A minibinder for a bacterial NUDIX domain protein

The binder covers a patch of a bacterial NUDIX domain-containing protein that is made mostly of loops, together with parts of the neighbouring strands and helices. Nonpolar side chains and a glycine lie among charged and polar groups on this surface. The structures and the binding outcomes described here all come from computation, not from measurement.

Target sequence: MNDSRDYPDRPICGVGIVVFFQQKVLLIRRGKPPRQGEWSIPGGKQKLGETLQQAARREVQEETGLKLGPLMLVDVVDSILKDSQGQIQYHYSLVEWTGEFLSGELNAADDASDAEWFELSEIKNLGLWEKTVEIINKADMIRKSLVP

Starting binder, 93 residues: LSIWQLQVIFYVDFFKGEVKDVKDEELKKKMLREFVNFLGDQALRDVKDYGADAEDFKKLAVKLLKEAGQVDDDLIDELMNKRFAEVEAILNQ

Folding the sequences together gives this model.
């Protein structure tokens, strides 16, 4: 069952994953609200009983078919959206991860309508949410230094 | 230690964790093949981005994989030699 309404009673714990292959980053096109049709990093809700890394790996596998090497923590961010009346429409606590492509064939599935590798140089021209660009850039720094 | 050396250690540690409780020898071989392919991908990046030497990268990875003792040494040599011949061919294009 698709959940097209947010307006939660409490913050929802989620994950996001910056997936790299060489100088490319993996983006998915959202197939459902909120922000349907926009490019973003893979991600979704943590399920009861999962570790955060298990959630991250599951979301990438479900949405794109890919397996990843080791994961590194990038950041923990608030994603809060209010409607025009000031009510909290969307509230996630997002734990952002990064990892390198390991294996698999890219195939958009589940809640993703499309999935594609983009050159890092293209990211600023895609109209991504400012925070998403920041997380991708931070992840790129971290993988090059191995220091969060 | 250099960035690429730390990365090799990090990658091999990941692999050690992945196969730790795997008892199916054919699955371990499959996982090793996938991991060796992954190592080749990272070596290409590290040569281009960090000035790594592909042969030095390979030698360190082989050493660490054999020290872990989780998979057959001859298979490690076979797969790594094959993969890194491909890496060298790409770097010489």
């Amino acid at each position: 069952m698709n959940d097209s309404r947010d307006y939660p009673d409490r913050p929802i714990c989620g994950v996001g994953i910056v997936v790299f292959f060489q100088q490319k980053v993996l983006l998915i096109r959202r197939g459902k609200p909120p922000r349907q049709g926009e490019w973003s990093i893979p991600g979704g809700k943590q399920k009861l009983g999962e570790t955060l890394q298990q959630a991250a790996r599951r979301e990438v596998q479900e949405e794109t078919g890919l397996k990843l090497g080791p994961l590194m923590l990038v950041d923990v961010v608030d994603s809060i959206l209010k409607d025009s009346q000031g009510q909290i429409q969307y509230h996630y606590s997002l734990v952002e991860w990064t990892g390198e492509f390991l294996s698999g064939e890219l195939n958009a599935a589940d809640d993703a309508s499309d999935a594609e590798w983009f050159e890092l140089s293209e990211i600023k021209n895609l109209g991504l949410w400012e925070k998403t660009v920041e997380i991708i850039n931070k992840a790129d720094m971290i993988r090059k230094s191995l220091v969060p | 230690l250099s960035i690429w050396q730390l990365q090799v250690i990090f990658y091999v540690d990941f692999f050690k964790g992945e196969v730790k409780d795997v008892k199916d020898e054919e699955l371990k071989k499959k996982m090793l093949r996938e991991f060796v392919n992954f190592l080749g991908d990272q070596a290409l990046r590290d040569v281009k981005d960090y000035g790594a030497d592909a042969e030095d990268f390979k030698k360190l990875a082989v050493k660490l994989l054999k020290e872990a003792g989780q998979v057959d040494d001859d298979l490690i040599d076979e797969l790594m030699n094959k993969r890194f011949a491909e890496v060298e061919a790409i770097l010489n294009q």

The binder meets the target with two helices. The first brings Phe10, Tyr11 and Phe14 against the target's Pro70, while the second runs from the target's Lys67 past Glu100 and Phe21 to Lys144. Each variant makes one substitution in the binder and is compared with the running best, which is initially the starting design.

What happens with Asp41Tyr, in the second helix? The aspartate rests against the target's Phe21 and shares a backbone hydrogen bond with Gln22. Predicted binding is weaker, and the substitution is dropped. Tyrosine keeps both interactions, but the binder's Gln42 loses touch with the target's Glu100, suggesting that the bulky ring disturbs the fit next door.

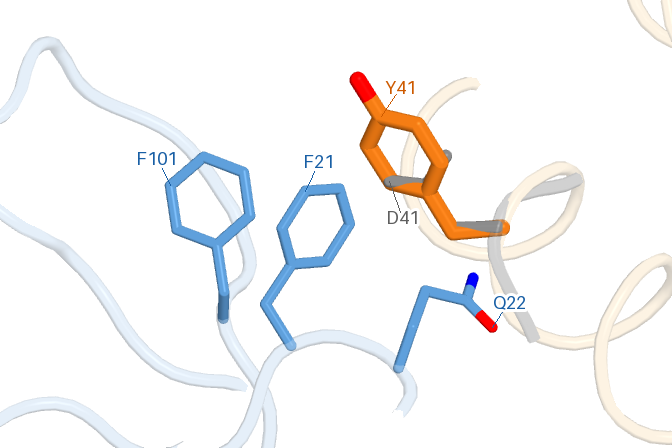
Asp41Tyr beside the target's Phe21, Gln22 and Phe101, with the old side chain in gray, the new one in orange and target residues in blue. Dashes in these pictures mark polar contacts in a single prediction; the text follows the consensus of the predictions, so the two can differ.

How does Glu34Ser fare, removing a glutamate of the second helix that forms a salt bridge with the target's Lys67? Predicted affinity decreases sharply. The variant cannot be placed on the target with confidence, so its contacts are unknown. Serine is short and uncharged, and the loss of the salt bridge is the likely cause.

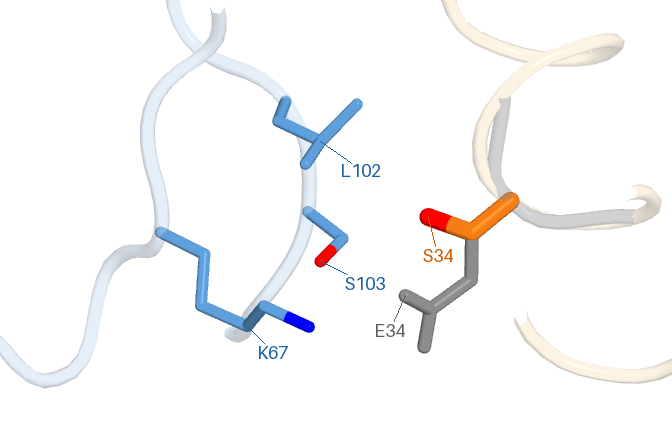
Glu34Ser laid onto the earlier design's pose, with the target's Lys67, Leu102 and Ser103.

What about Arg45Ala, further along that helix? The arginine forms a salt bridge with the target's Glu100 but also lies near the like-charged Arg143. Predicted binding is essentially unchanged, and arginine stays. Alanine makes no lasting contact, and the binder's Asp41 lets go of the target's Phe21 and Gln22. Relief of the repulsion may offset these losses.

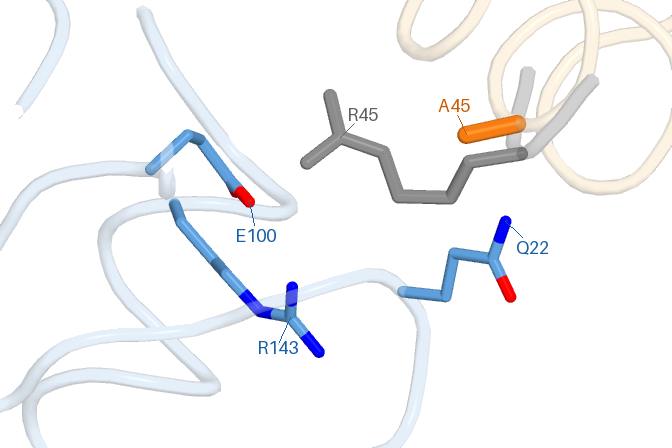
Arg45Ala with the target's Gln22, Glu100 and Arg143.

What does Asp41Gln do, again replacing the aspartate that meets the target's Phe21 and Gln22? Predicted binding is much weaker. Glutamine still touches Phe21 but loses the backbone hydrogen bond, and a new hydrogen bond from the binder's Glu34 to the target's Ser103 does not compensate. Tyrosine and glutamine are both larger than aspartate and uncharged, so the position may favor its compactness, its charge or both.

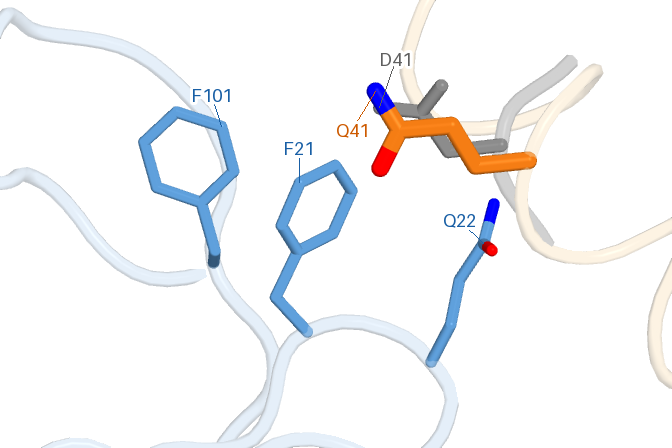
Asp41Gln with the target's Phe21, Gln22 and Phe101.

How does the design respond to Gln42Asn, which shortens a second-helix side chain lying against the target's Glu100? Predicted affinity decreases. Asparagine has the same amide group but only grazes Glu100, so the extra methylene of glutamine probably supplies the necessary reach.

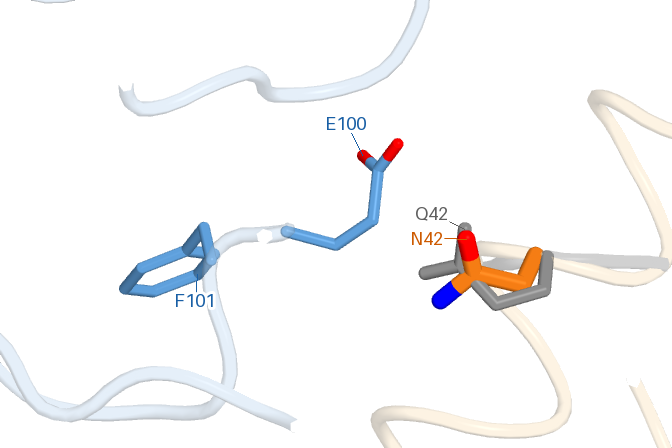
Gln42Asn with the target's Glu100 and Phe101.

What follows from Leu6Asp, in the first helix, where the leucine only brushes the target's Leu146? The result is a large decrease in predicted affinity, with no reliable placement of the binder. So light a contact does not explain this alone. A charge may be costly beside the target's nonpolar tail, or aspartate, a poor helix former, may unsettle the binder itself.

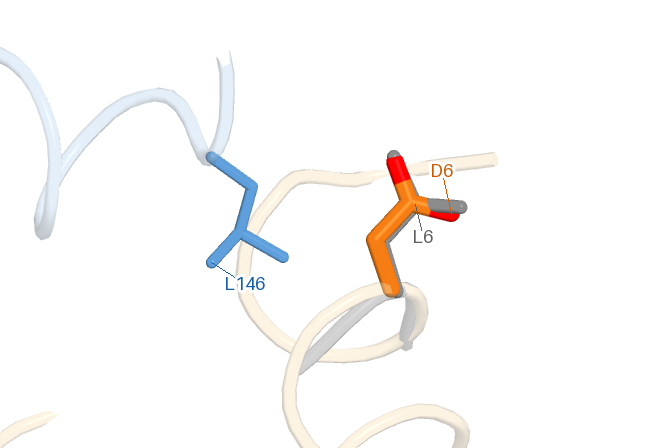
Leu6Asp laid onto the earlier design's pose, with the target's Leu146.

What is the effect of Asp49Lys, a charge reversal at a second-helix residue that hydrogen bonds to the target's Gln23? Predicted affinity stays about level, and the substitution is not kept. The hydrogen bond disappears and lysine sits near the target's positive Lys144, while the binder's Arg45 gains a backbone hydrogen bond with Gln22. These changes may cancel, or this edge of the interface may simply matter little.

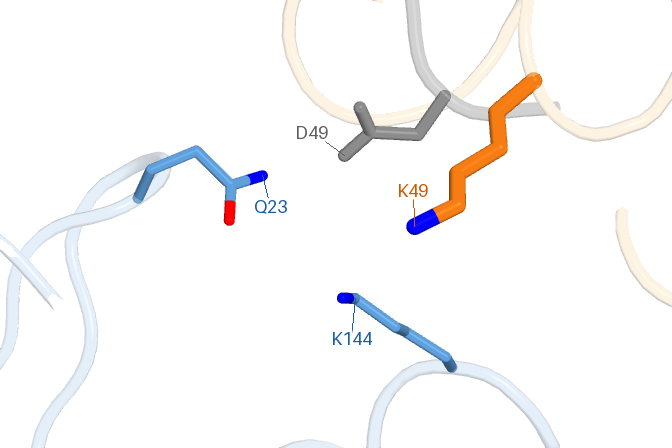
Asp49Lys with the target's Gln23 and Lys144.

What comes of Phe10Ala, which removes a first-helix ring nestled against the target's Pro70, Met72 and Leu146? The variant has weaker predicted binding. Alanine retains just a faint contact with Pro70, probably leaving exposed the nonpolar surface that the ring covered.

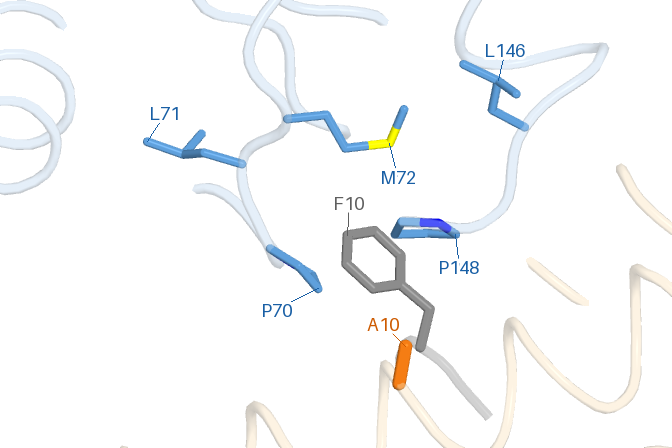
Phe10Ala with the target's Pro70, Leu71, Met72, Leu146 and Pro148.

How does Phe38Tyr turn out? This ring in the second helix lies against the target's Gly69, Glu100, Phe101 and Leu102, and the substitution adds only a hydroxyl. Predicted binding is far weaker. Tyrosine touches the same residues, so the contacts do not show why. The site may be closely fitted to phenylalanine, with no room or hydrogen-bond partner for a polar tip.

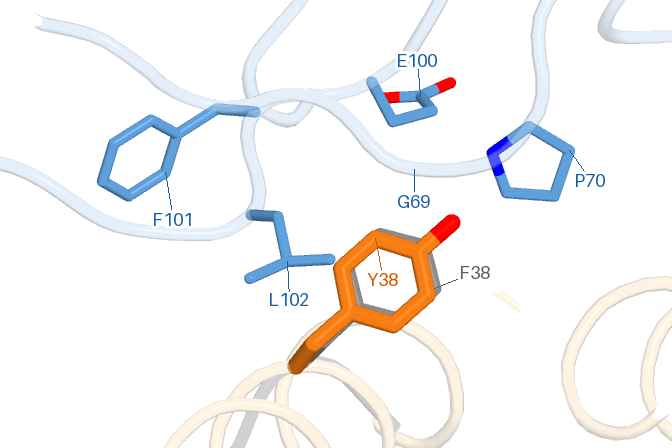
Phe38Tyr with the target's Gly69, Pro70, Glu100, Phe101 and Leu102.

What about Asp46Leu, at a second-helix position that makes no consistent contact with the target? Predicted affinity increases, and this variant becomes the running best. Leucine makes no consistent contact either, and the only new feature is that the binder's Lys30 comes near the target's like-charged Lys67, which would hardly help. Since the contacts offer no explanation, the benefit may be indirect: leucine favors helices more than aspartate does and could steady this one.

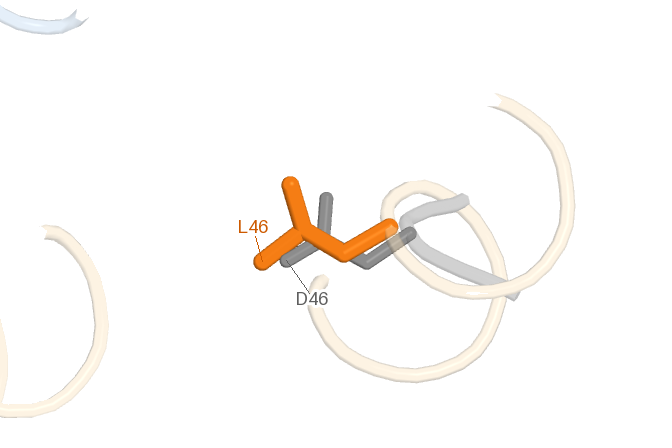
Asp46Leu, with no target residue close enough to be drawn.

With Leu46 in place, what does Phe38Ile do to the site formed by the target's Gly69, Glu100, Phe101 and Leu102? Predicted affinity decreases steeply, and the binder's position on the target becomes uncertain. Isoleucine is nonpolar, but it is shorter and branches near the backbone. Together with the tyrosine result, this suggests that the site needs the particular shape of an unadorned phenyl ring.

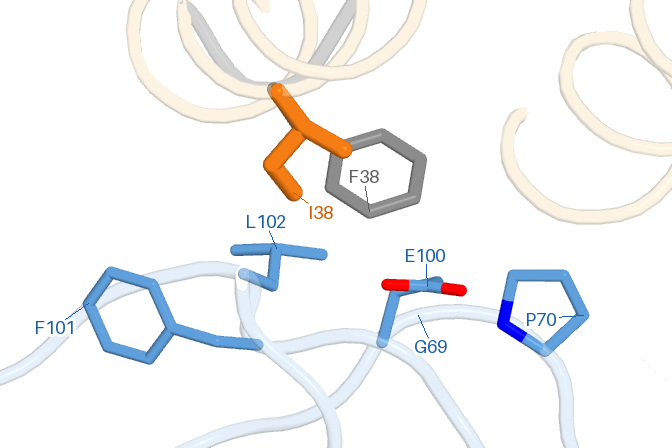
Phe38Ile laid onto the earlier design's pose, with the target's Gly69, Pro70, Glu100, Phe101 and Leu102.

How does Phe14Trp fare, enlarging a first-helix ring that contacts the target's Arg57, Gly69, Pro70 and Leu102? Predicted binding is stronger, and the variant, carrying both Leu46 and Trp14, is the new running best. Tryptophan lies against Gly69 and Pro70, giving up Arg57 and Leu102. The binder's Glu34 now touches the target's Leu102, and its Lys30 is no longer near Lys67. Glycine leaves the backbone exposed and proline pairs well with aromatic faces, so the broad indole probably covers this stretch better.

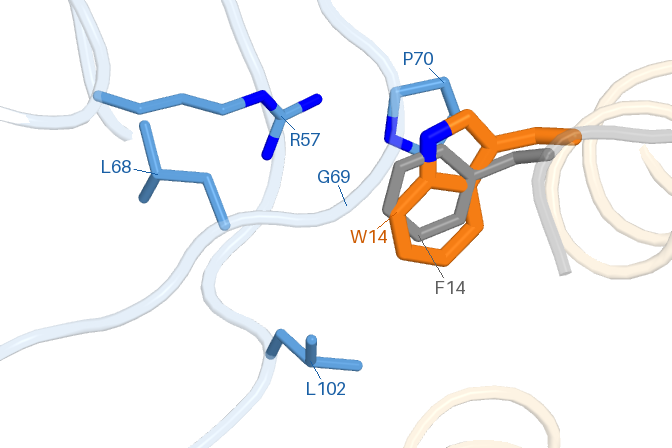
Phe14Trp with the target's Arg57, Leu68, Gly69, Pro70 and Leu102.

What happens with Leu6Phe, which puts a ring where the leucine skims the target's Leu146? There is no appreciable change in predicted binding, so leucine remains. Phenylalanine reaches Val147 and Pro148 at the very end of the target, where contacts may be too peripheral to add much. Given the aspartate result, the position seems to need nonpolar character more than a particular size.

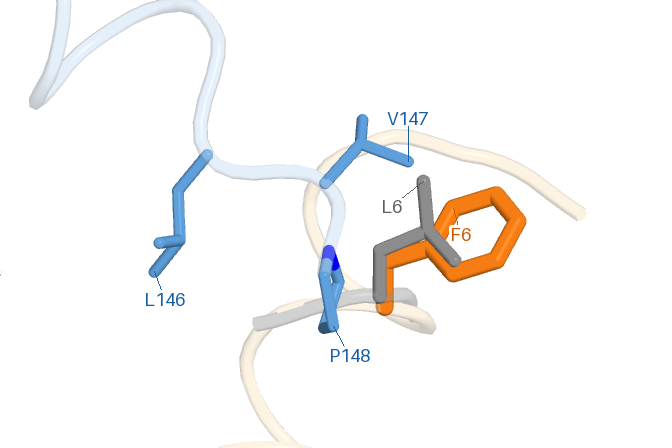
Leu6Phe with the target's Leu146, Val147 and Pro148.

What does Trp14Met do, exchanging the ring over the target's Gly69 and Pro70 for a flexible chain? It leaves predicted binding much weaker, and tryptophan is retained. Methionine touches the same residues, but presumably cannot cover them as a rigid, flat face does. That reading fits the order at this position, with tryptophan ahead of phenylalanine and methionine well behind tryptophan.

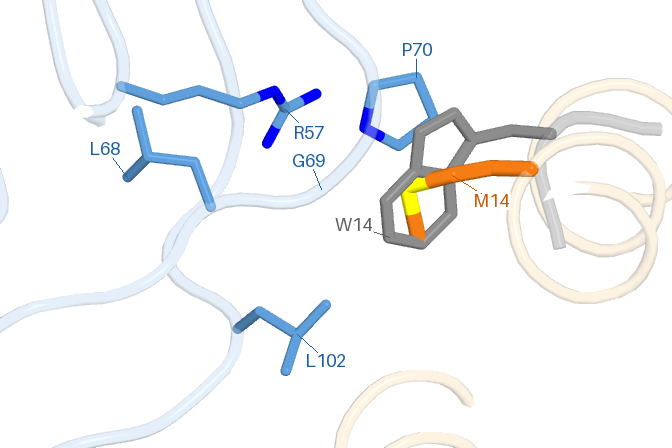
Trp14Met with the target's Arg57, Leu68, Gly69, Pro70 and Leu102.

What is the effect of Arg45Asp? In the running best, the arginine leans against the target's Gln22 and like-charged Arg143 and forms its salt bridge with Glu100. Predicted affinity decreases greatly. Aspartate still touches Gln22 but places a negative charge near Glu100. Because alanine was tolerated in the starting design, this repulsion is a likelier cause than the missing salt bridge alone.

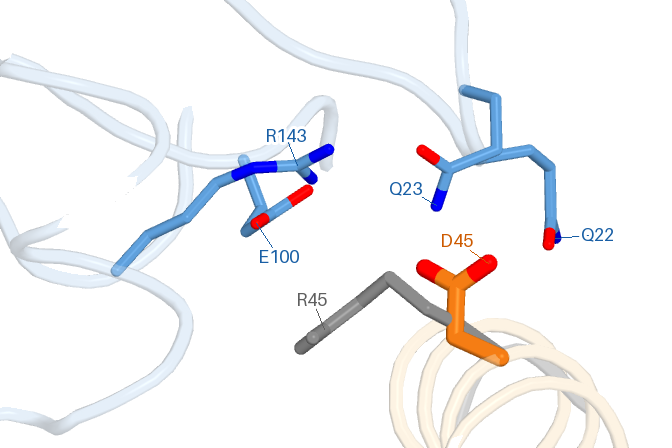
Arg45Asp with the target's Gln22, Gln23, Glu100 and Arg143.

The best design overall carries Asp46Leu and Phe14Trp. Its predicted binding is much stronger than that of the starting design, and its interface is modelled with confidence.

Final binder: LSIWQLQVIFYVDWFKGEVKDVKDEELKKKMLREFVNFLGDQALRLVKDYGADAEDFKKLAVKLLKEAGQVDDDLIDELMNKRFAEVEAILNQ

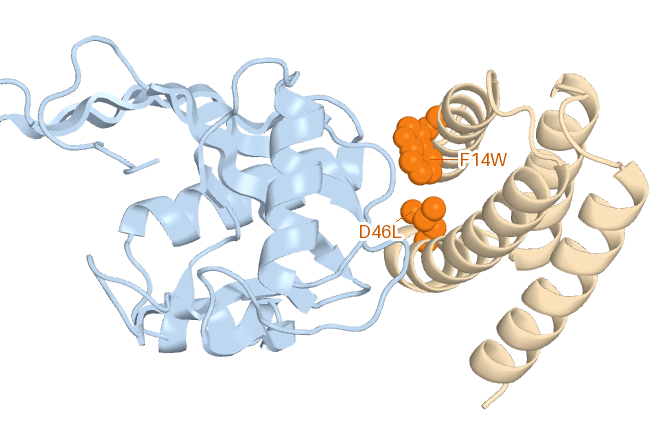
The whole final complex, with the target in pale blue, the binder in pale orange and the side chains of Asp46Leu and Phe14Trp as orange spheres.

What, then, does this target want from a binder? The predictions favor aromatic side chains around the target's Gly69 and Pro70: tryptophan at binder position 14, phenylalanine at 38, and a large nonpolar group such as phenylalanine at 10 to reach Met72 and Leu146. Around these, they favor Glu34 opposite the target's Lys67, the compact Asp41 beside Phe21 and Gln22, and Gln42 with enough length to meet Glu100. Leucine is preferred to aspartate at binder position 46, although it makes no consistent contact.

There is more freedom elsewhere in the binder, where position 6 accepts leucine or phenylalanine, 45 arginine or alanine, and 49 aspartate or lysine. The predictions argue against aspartate at 6 or 45, tyrosine or isoleucine at 38, methionine at 14, larger neutral side chains at 41, and shortening the side chains at 10, 34 or 42.